User: The target is a Botrytis extracellular membrane protein containing a CFEM domain.

Target sequence, possibly a single domain: MKFIYFGFLLAATTAYACGDNAYRCKNPDKSVDEMWQVTHKICNNLQEDDCYCSHWAEYYCDPYGGNIGKFKQQCEDEGENWYWSEC

Starting nanobody, numbered sequentially along the chain: QVQLQESGGGLVQAGGSLRLSCAASGRTDSLLATGWFRQAPGKEREFVATVDLIFGRTVYADFVKGRFTLSRDNAKNMVYLQMNSLKPEDTAVYYCGAGEQLRLSRRPERYDYWGQGTQVTVSS

Co-folded model of the target and the binder:
């Protein structure tokens, strides 16, 4: 009980690193590192921040405004089996 | 409650190298990211590089093009910016900022604490 509550406190402390609309690119045929490299490449080209999603324990892109749609489309444009997922 | 101190700036010829250090002191256990920014006279603060202090992931501004390397020593509460192949355009005051979010941010407003800056001057 004490360790579970402490774990929730740590997750809550980092849970606000991402905004409400944080996304990453995913491909079931790719490694975690490869998916991160694609997510970051697109995020960097849009000049947006990477943020840690404690719920899924991985870095996401935190795009704003019209960059939300651009990020999602650019994930899918990476090729077959690429899609986006929300934090 | 957190103090940051930059060091390692100075005068160097084009093509040379400098290593900037950012030392954190005080209540550093809340810090989750450290970034470098620079400011030339008459310009706004420009993002250079940032690192998360937990996993060590880094983000660099596009103009860096592999010339700078950001590293950390969490045991010493130090973050370093190794600057190679320096150009006159790199002349600026370099600031380190530290944040309490796990966020690799290009935006100065995402950093809660700042150092006073260290001057880097690159002569041609």

Advisor: All structures and binding outcomes here are predictions from modeled interfaces, not measurements.

User: What does mutating the binder's Arg103 to His in CDR3 do?

Advisor: Arg103 forms salt bridges with the target's Asp49 and Asp62, lies against Cys51 and hydrogen-bonds to the Ala17 backbone. The variant underperforms badly in silico, with no reliable bound structure. Histidine is shorter and mostly neutral, so it probably cannot satisfy those acids.

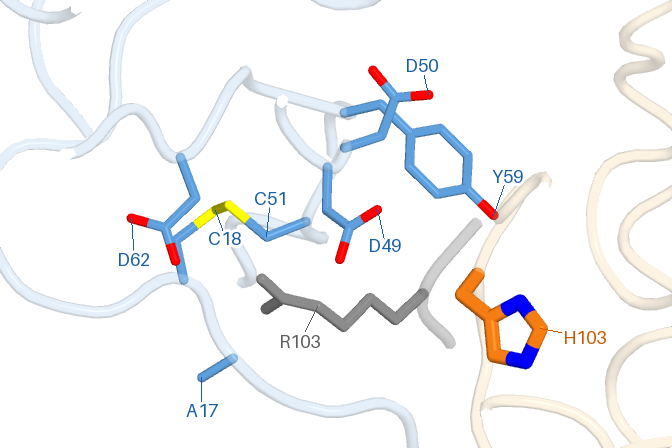
Arg103 to His near target Ala17, Asp49 and Asp62, with the old side chain gray, the new one orange and target residues blue. Each close-up shows one of several predicted models, with close polar atoms joined by dashes; only those that persist from model to model count as bonds in the text.

User: What about Leu102 to Tyr, next door?

Advisor: Leu102 rests against the target's Tyr52, and their backbones share a hydrogen bond. This mutation is expected to reduce affinity sharply, and the binder's placement becomes uncertain. A bulky ring may keep the backbones from pairing.

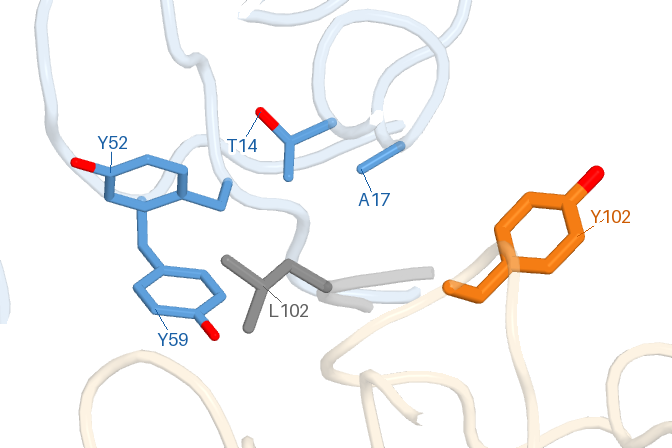
Leu102 to Tyr, overlaid on the parent's pose, near target Tyr52 and Tyr59.

User: How does Ser105 to Lys in CDR3 fare?

Advisor: Ser105 hydrogen-bonds to the target's Asp49. Lysine is predicted to diminish binding greatly, leaving no dependable pose. Although its charge complements aspartate, it is probably too long to replace a closely held hydroxyl.

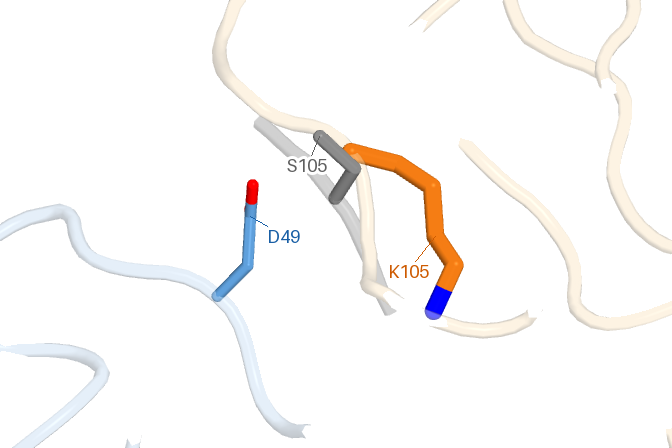
Ser105 to Lys beside target Asp49.

User: And Val59 to Tyr in CDR2?

Advisor: Val59 touches the target's His40. The variant outperforms the parent sequence in silico and takes its place. The tyrosine keeps the His40 contact, reaches Asn44, Glu48, Asp49 and Asp50, and hydrogen-bonds to the Glu48 backbone, while the binder's Arg106 also settles against Glu48. Adding a polar group to this polar patch plausibly helps.

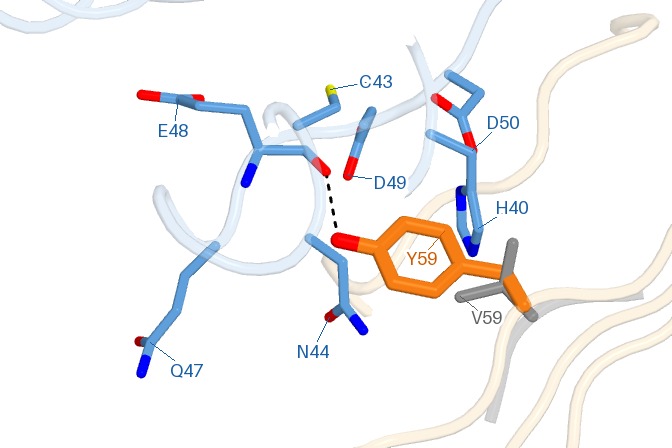
Val59 to Tyr among target His40, Asn44, Glu48, Asp49 and Asp50.

User: With that carried forward, what happens on changing Arg57 to Leu?

Advisor: This CDR2 arginine lies against the target's Trp36 and Tyr59 and forms a salt bridge with Glu58. Predicted binding falls steeply, and no convincing complex emerges. Leucine could touch aromatic rings, but it likely lacks both the reach and the charge this site needs.

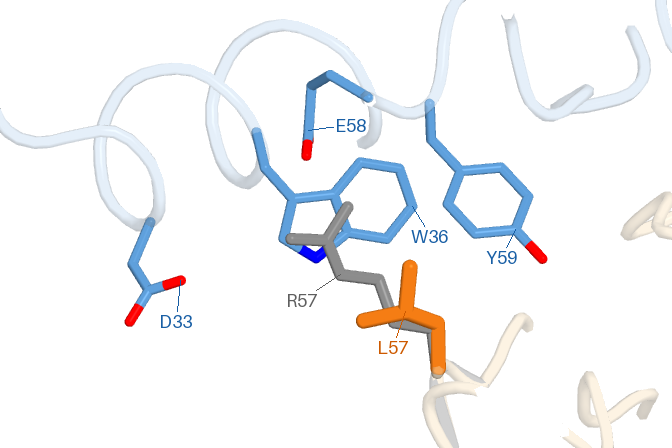
Arg57 to Leu, overlaid on the parent's pose, near target Trp36, Glu58 and Tyr59.

User: What is the effect of Gln101 to Leu in CDR3?

Advisor: Gln101 contacts the target's Tyr16 and hydrogen-bonds to its backbone. A large loss of affinity is expected, with the docking left unresolved. Leucine cannot make that bond, which suggests that the amide helps secure the loop.

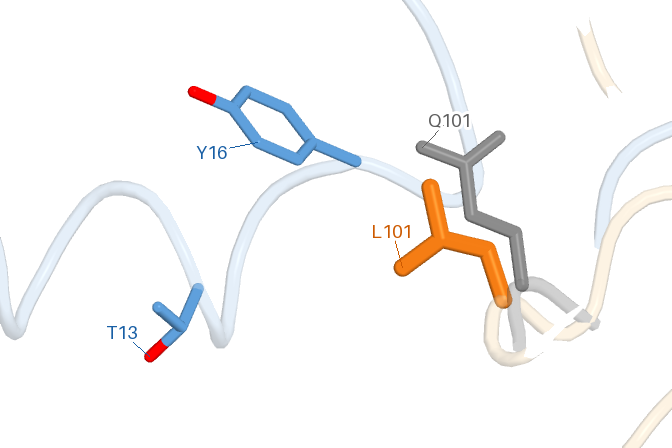
Gln101 to Leu, overlaid on the parent's pose, near target Thr13 and Tyr16.

User: How about Arg103 to Asn?

Advisor: The arginine still bridges the target's Asp49 and Asp62 and bonds to the Ala17 backbone. Asparagine falls far below the parent sequence in silico and yields no trustworthy pose. Polarity alone seems insufficient without length and positive charge.

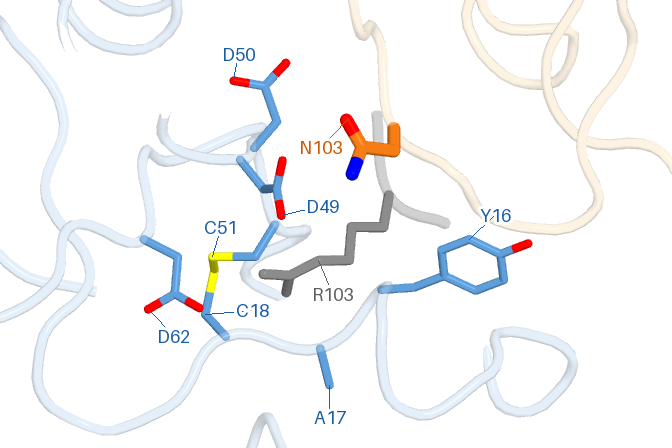
Arg103 to Asn near target Ala17, Asp49 and Asp62.

User: What does Phe55 to Tyr do in CDR2?

Advisor: Phe55 sits against the target's Tyr52. The mutation is predicted to diminish binding severely, and the binder has no well-defined position. The contacts do not explain so large an effect from an added hydroxyl, though crowding or burial of that group is possible.

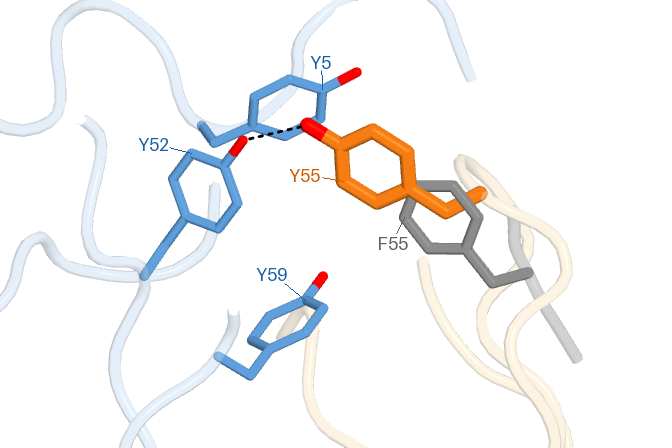
Phe55 to Tyr near target Tyr5, Tyr52 and Tyr59.

User: And Arg106 to Leu in CDR3?

Advisor: Arg106 hydrogen-bonds to the target's Asn44, lies along Gln47 and Glu48, and bonds to Asp49 through its own backbone. This variant underperforms by a wide margin in silico, without a credible binding mode. Leucine gives up the side-chain hydrogen bond and probably suits these polar, acidic surroundings poorly.

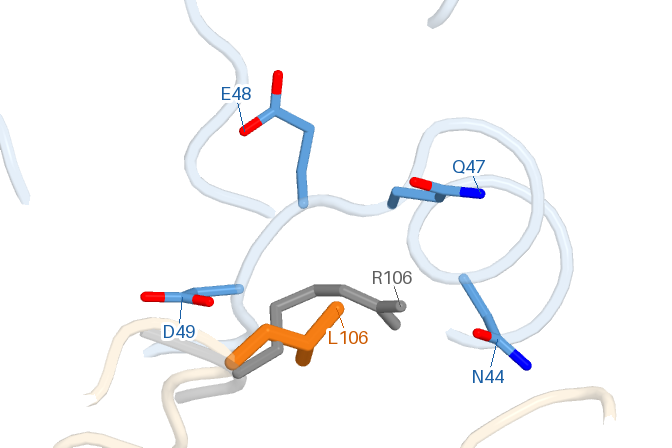
Arg106 to Leu, overlaid on the parent's pose, near target Asn44, Gln47, Glu48 and Asp49.

User: What comes of Arg57 to Glu?

Advisor: Arg57 pairs with the target's Glu58 and leans on its Trp36 and Tyr59. Reversing the charge is expected to reduce affinity drastically, and no reliable pose remains. Repulsion from Glu58 may contribute, but neutral leucine also fares poorly, so losing arginine may itself be enough.

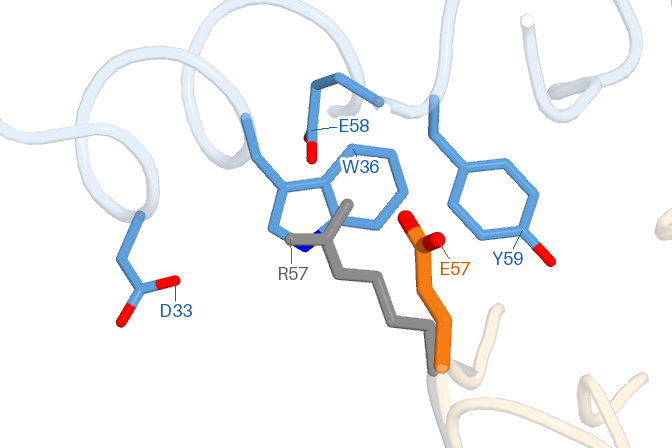
Arg57 to Glu, overlaid on the parent's pose, near target Trp36, Glu58 and Tyr59.

User: How does Arg103 to His fare now that the binder carries Tyr59?

Advisor: Arg103 has the same target partners as before: Ala17, Asp49, Cys51 and Asp62. Histidine is again predicted to diminish binding greatly, with the complex uncertain. The CDR2 mutation apparently cannot compensate for the missing salt bridges.

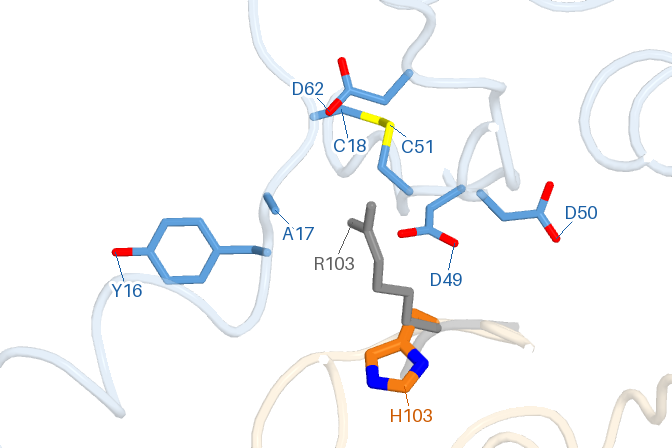
Arg103 to His near target Ala17, Asp49, Cys51 and Asp62.

User: And Arg103 to Leu?

Advisor: Besides its polar bonds, the arginine makes close contact with the target's Asp49, Cys51 and Asp62. Leucine underperforms heavily in silico and cannot be placed with confidence. Like histidine and asparagine, it lacks the long, charged side chain that these aspartates appear to require.

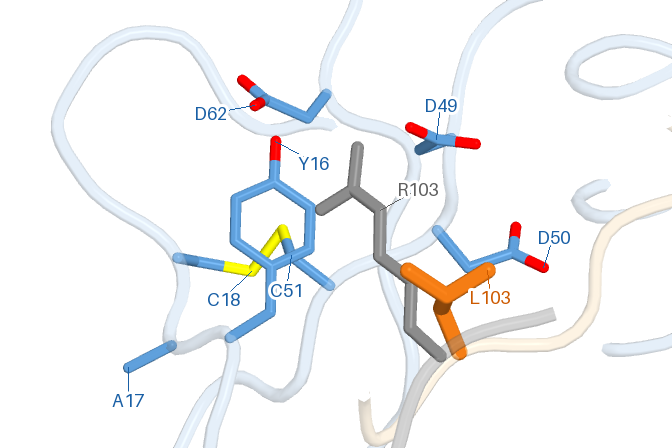
Arg103 to Leu near target Asp49, Cys51 and Asp62.

User: What about Ser105 to Leu?

Advisor: Ser105 nestles against the target's Asp49 and hydrogen-bonds to it. Expected affinity drops markedly, and the model finds no dependable arrangement. Both leucine and lysine are larger and lack the hydroxyl, so a small hydrogen-bond donor seems to fit best.

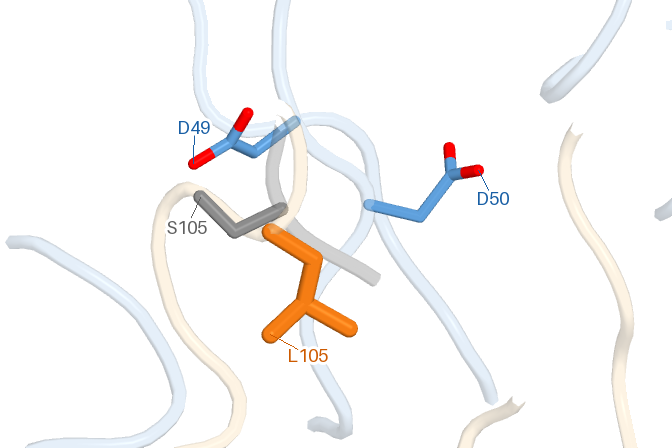
Ser105 to Leu, overlaid on the parent's pose, near target Asp49 and Asp50.

User: What happens with the binder's Tyr59 to Thr?

Advisor: That tyrosine spans the target's His40, Asn44, Glu48, Asp49 and Asp50 and bonds to the Glu48 backbone. The mutation is expected to enhance affinity, and this variant becomes the parent sequence.

Threonine keeps only the His40 contact. The backbone of the binder's Thr58 gains a hydrogen bond to His40, while the binder's Asp62 loses one to the target's Asn44. The contacts do not fully explain the gain. Tyrosine and threonine both add a hydroxyl that valine lacks, and the smaller one may let the binder's backbone sit better against His40.

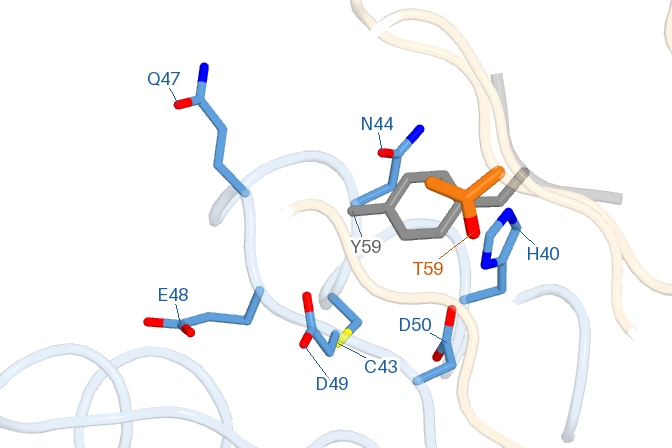
Binder Tyr59 to Thr near target His40, Asn44 and Glu48.

User: On that background, what does Arg107 to Phe do in CDR3?

Advisor: Arg107 forms a salt bridge with the target's Glu48 and touches Tyr64. Phenylalanine is predicted to diminish binding substantially, with no clear docking position. Any ring contact with Tyr64 probably cannot repay the lost charge pairing.

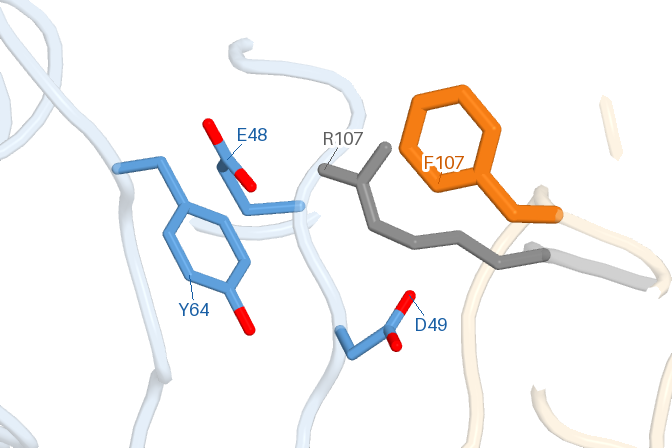
Arg107 to Phe, overlaid on the parent's pose, near target Glu48 and Tyr64.

User: And Asp52 to Tyr in CDR2?

Advisor: Asp52 rests against the target's Tyr59 and hydrogen-bonds to it. The variant does far worse than the parent sequence in silico and lacks a convincing pose. The larger ring likely disrupts that bond and crowds the site.

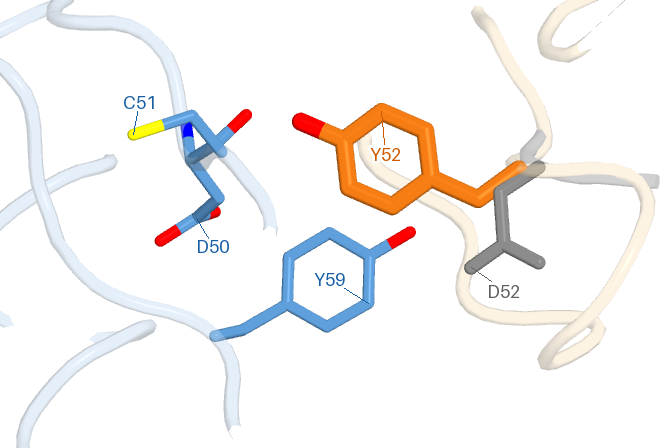
Binder Asp52 to Tyr, overlaid on the parent's pose, near target Asp50, Cys51 and Tyr59.

User: Which design is best overall, and what does this target want from a binder?

Advisor: The best differs from the start only by Val59 to Thr. It is predicted to bind far better, and its modeled interface is confident.

Final sequence: QVQLQESGGGLVQAGGSLRLSCAASGRTDSLLATGWFRQAPGKEREFVATVDLIFGRTTYADFVKGRFTLSRDNAKNMVYLQMNSLKPEDTAVYYCGAGEQLRLSRRPERYDYWGQGTQVTVSS

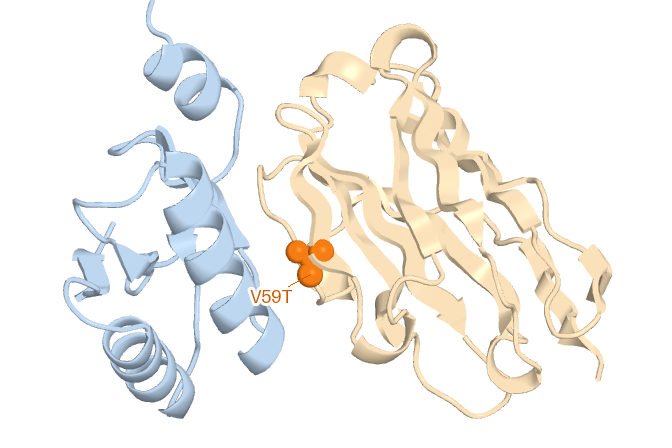
The final complex, with the target pale blue, the binder pale orange and the mutated Thr59 side chain as orange spheres.

The predictions favor long, positively charged side chains facing the target's acids: binder Arg103 at Asp49 and Asp62, Arg57 at Glu58, and Arg107 at Glu48, with Arg106 bonding to nearby Asn44. They also favor keeping the binder's polar Gln101, Ser105 and Asp52, which bond to the target's Tyr16 backbone, Asp49 and Tyr59, respectively.

The binder's Leu102 and Phe55 supply nonpolar contact with the target's Tyr52, and the backbones of Leu102 and Leu104 pair with the target strand at Tyr52 and Asp50. Binder Leu104 and Arg110, which bonds to the target's Tyr64, are untested. At binder position 59, facing the target's His40, small, polar threonine does best in silico, even though tyrosine touches more of the target.

The predictions argue against replacing the tested arginines, trading hydrogen-bonding side chains for leucine, or enlarging binder positions 52, 55, 102 and 105.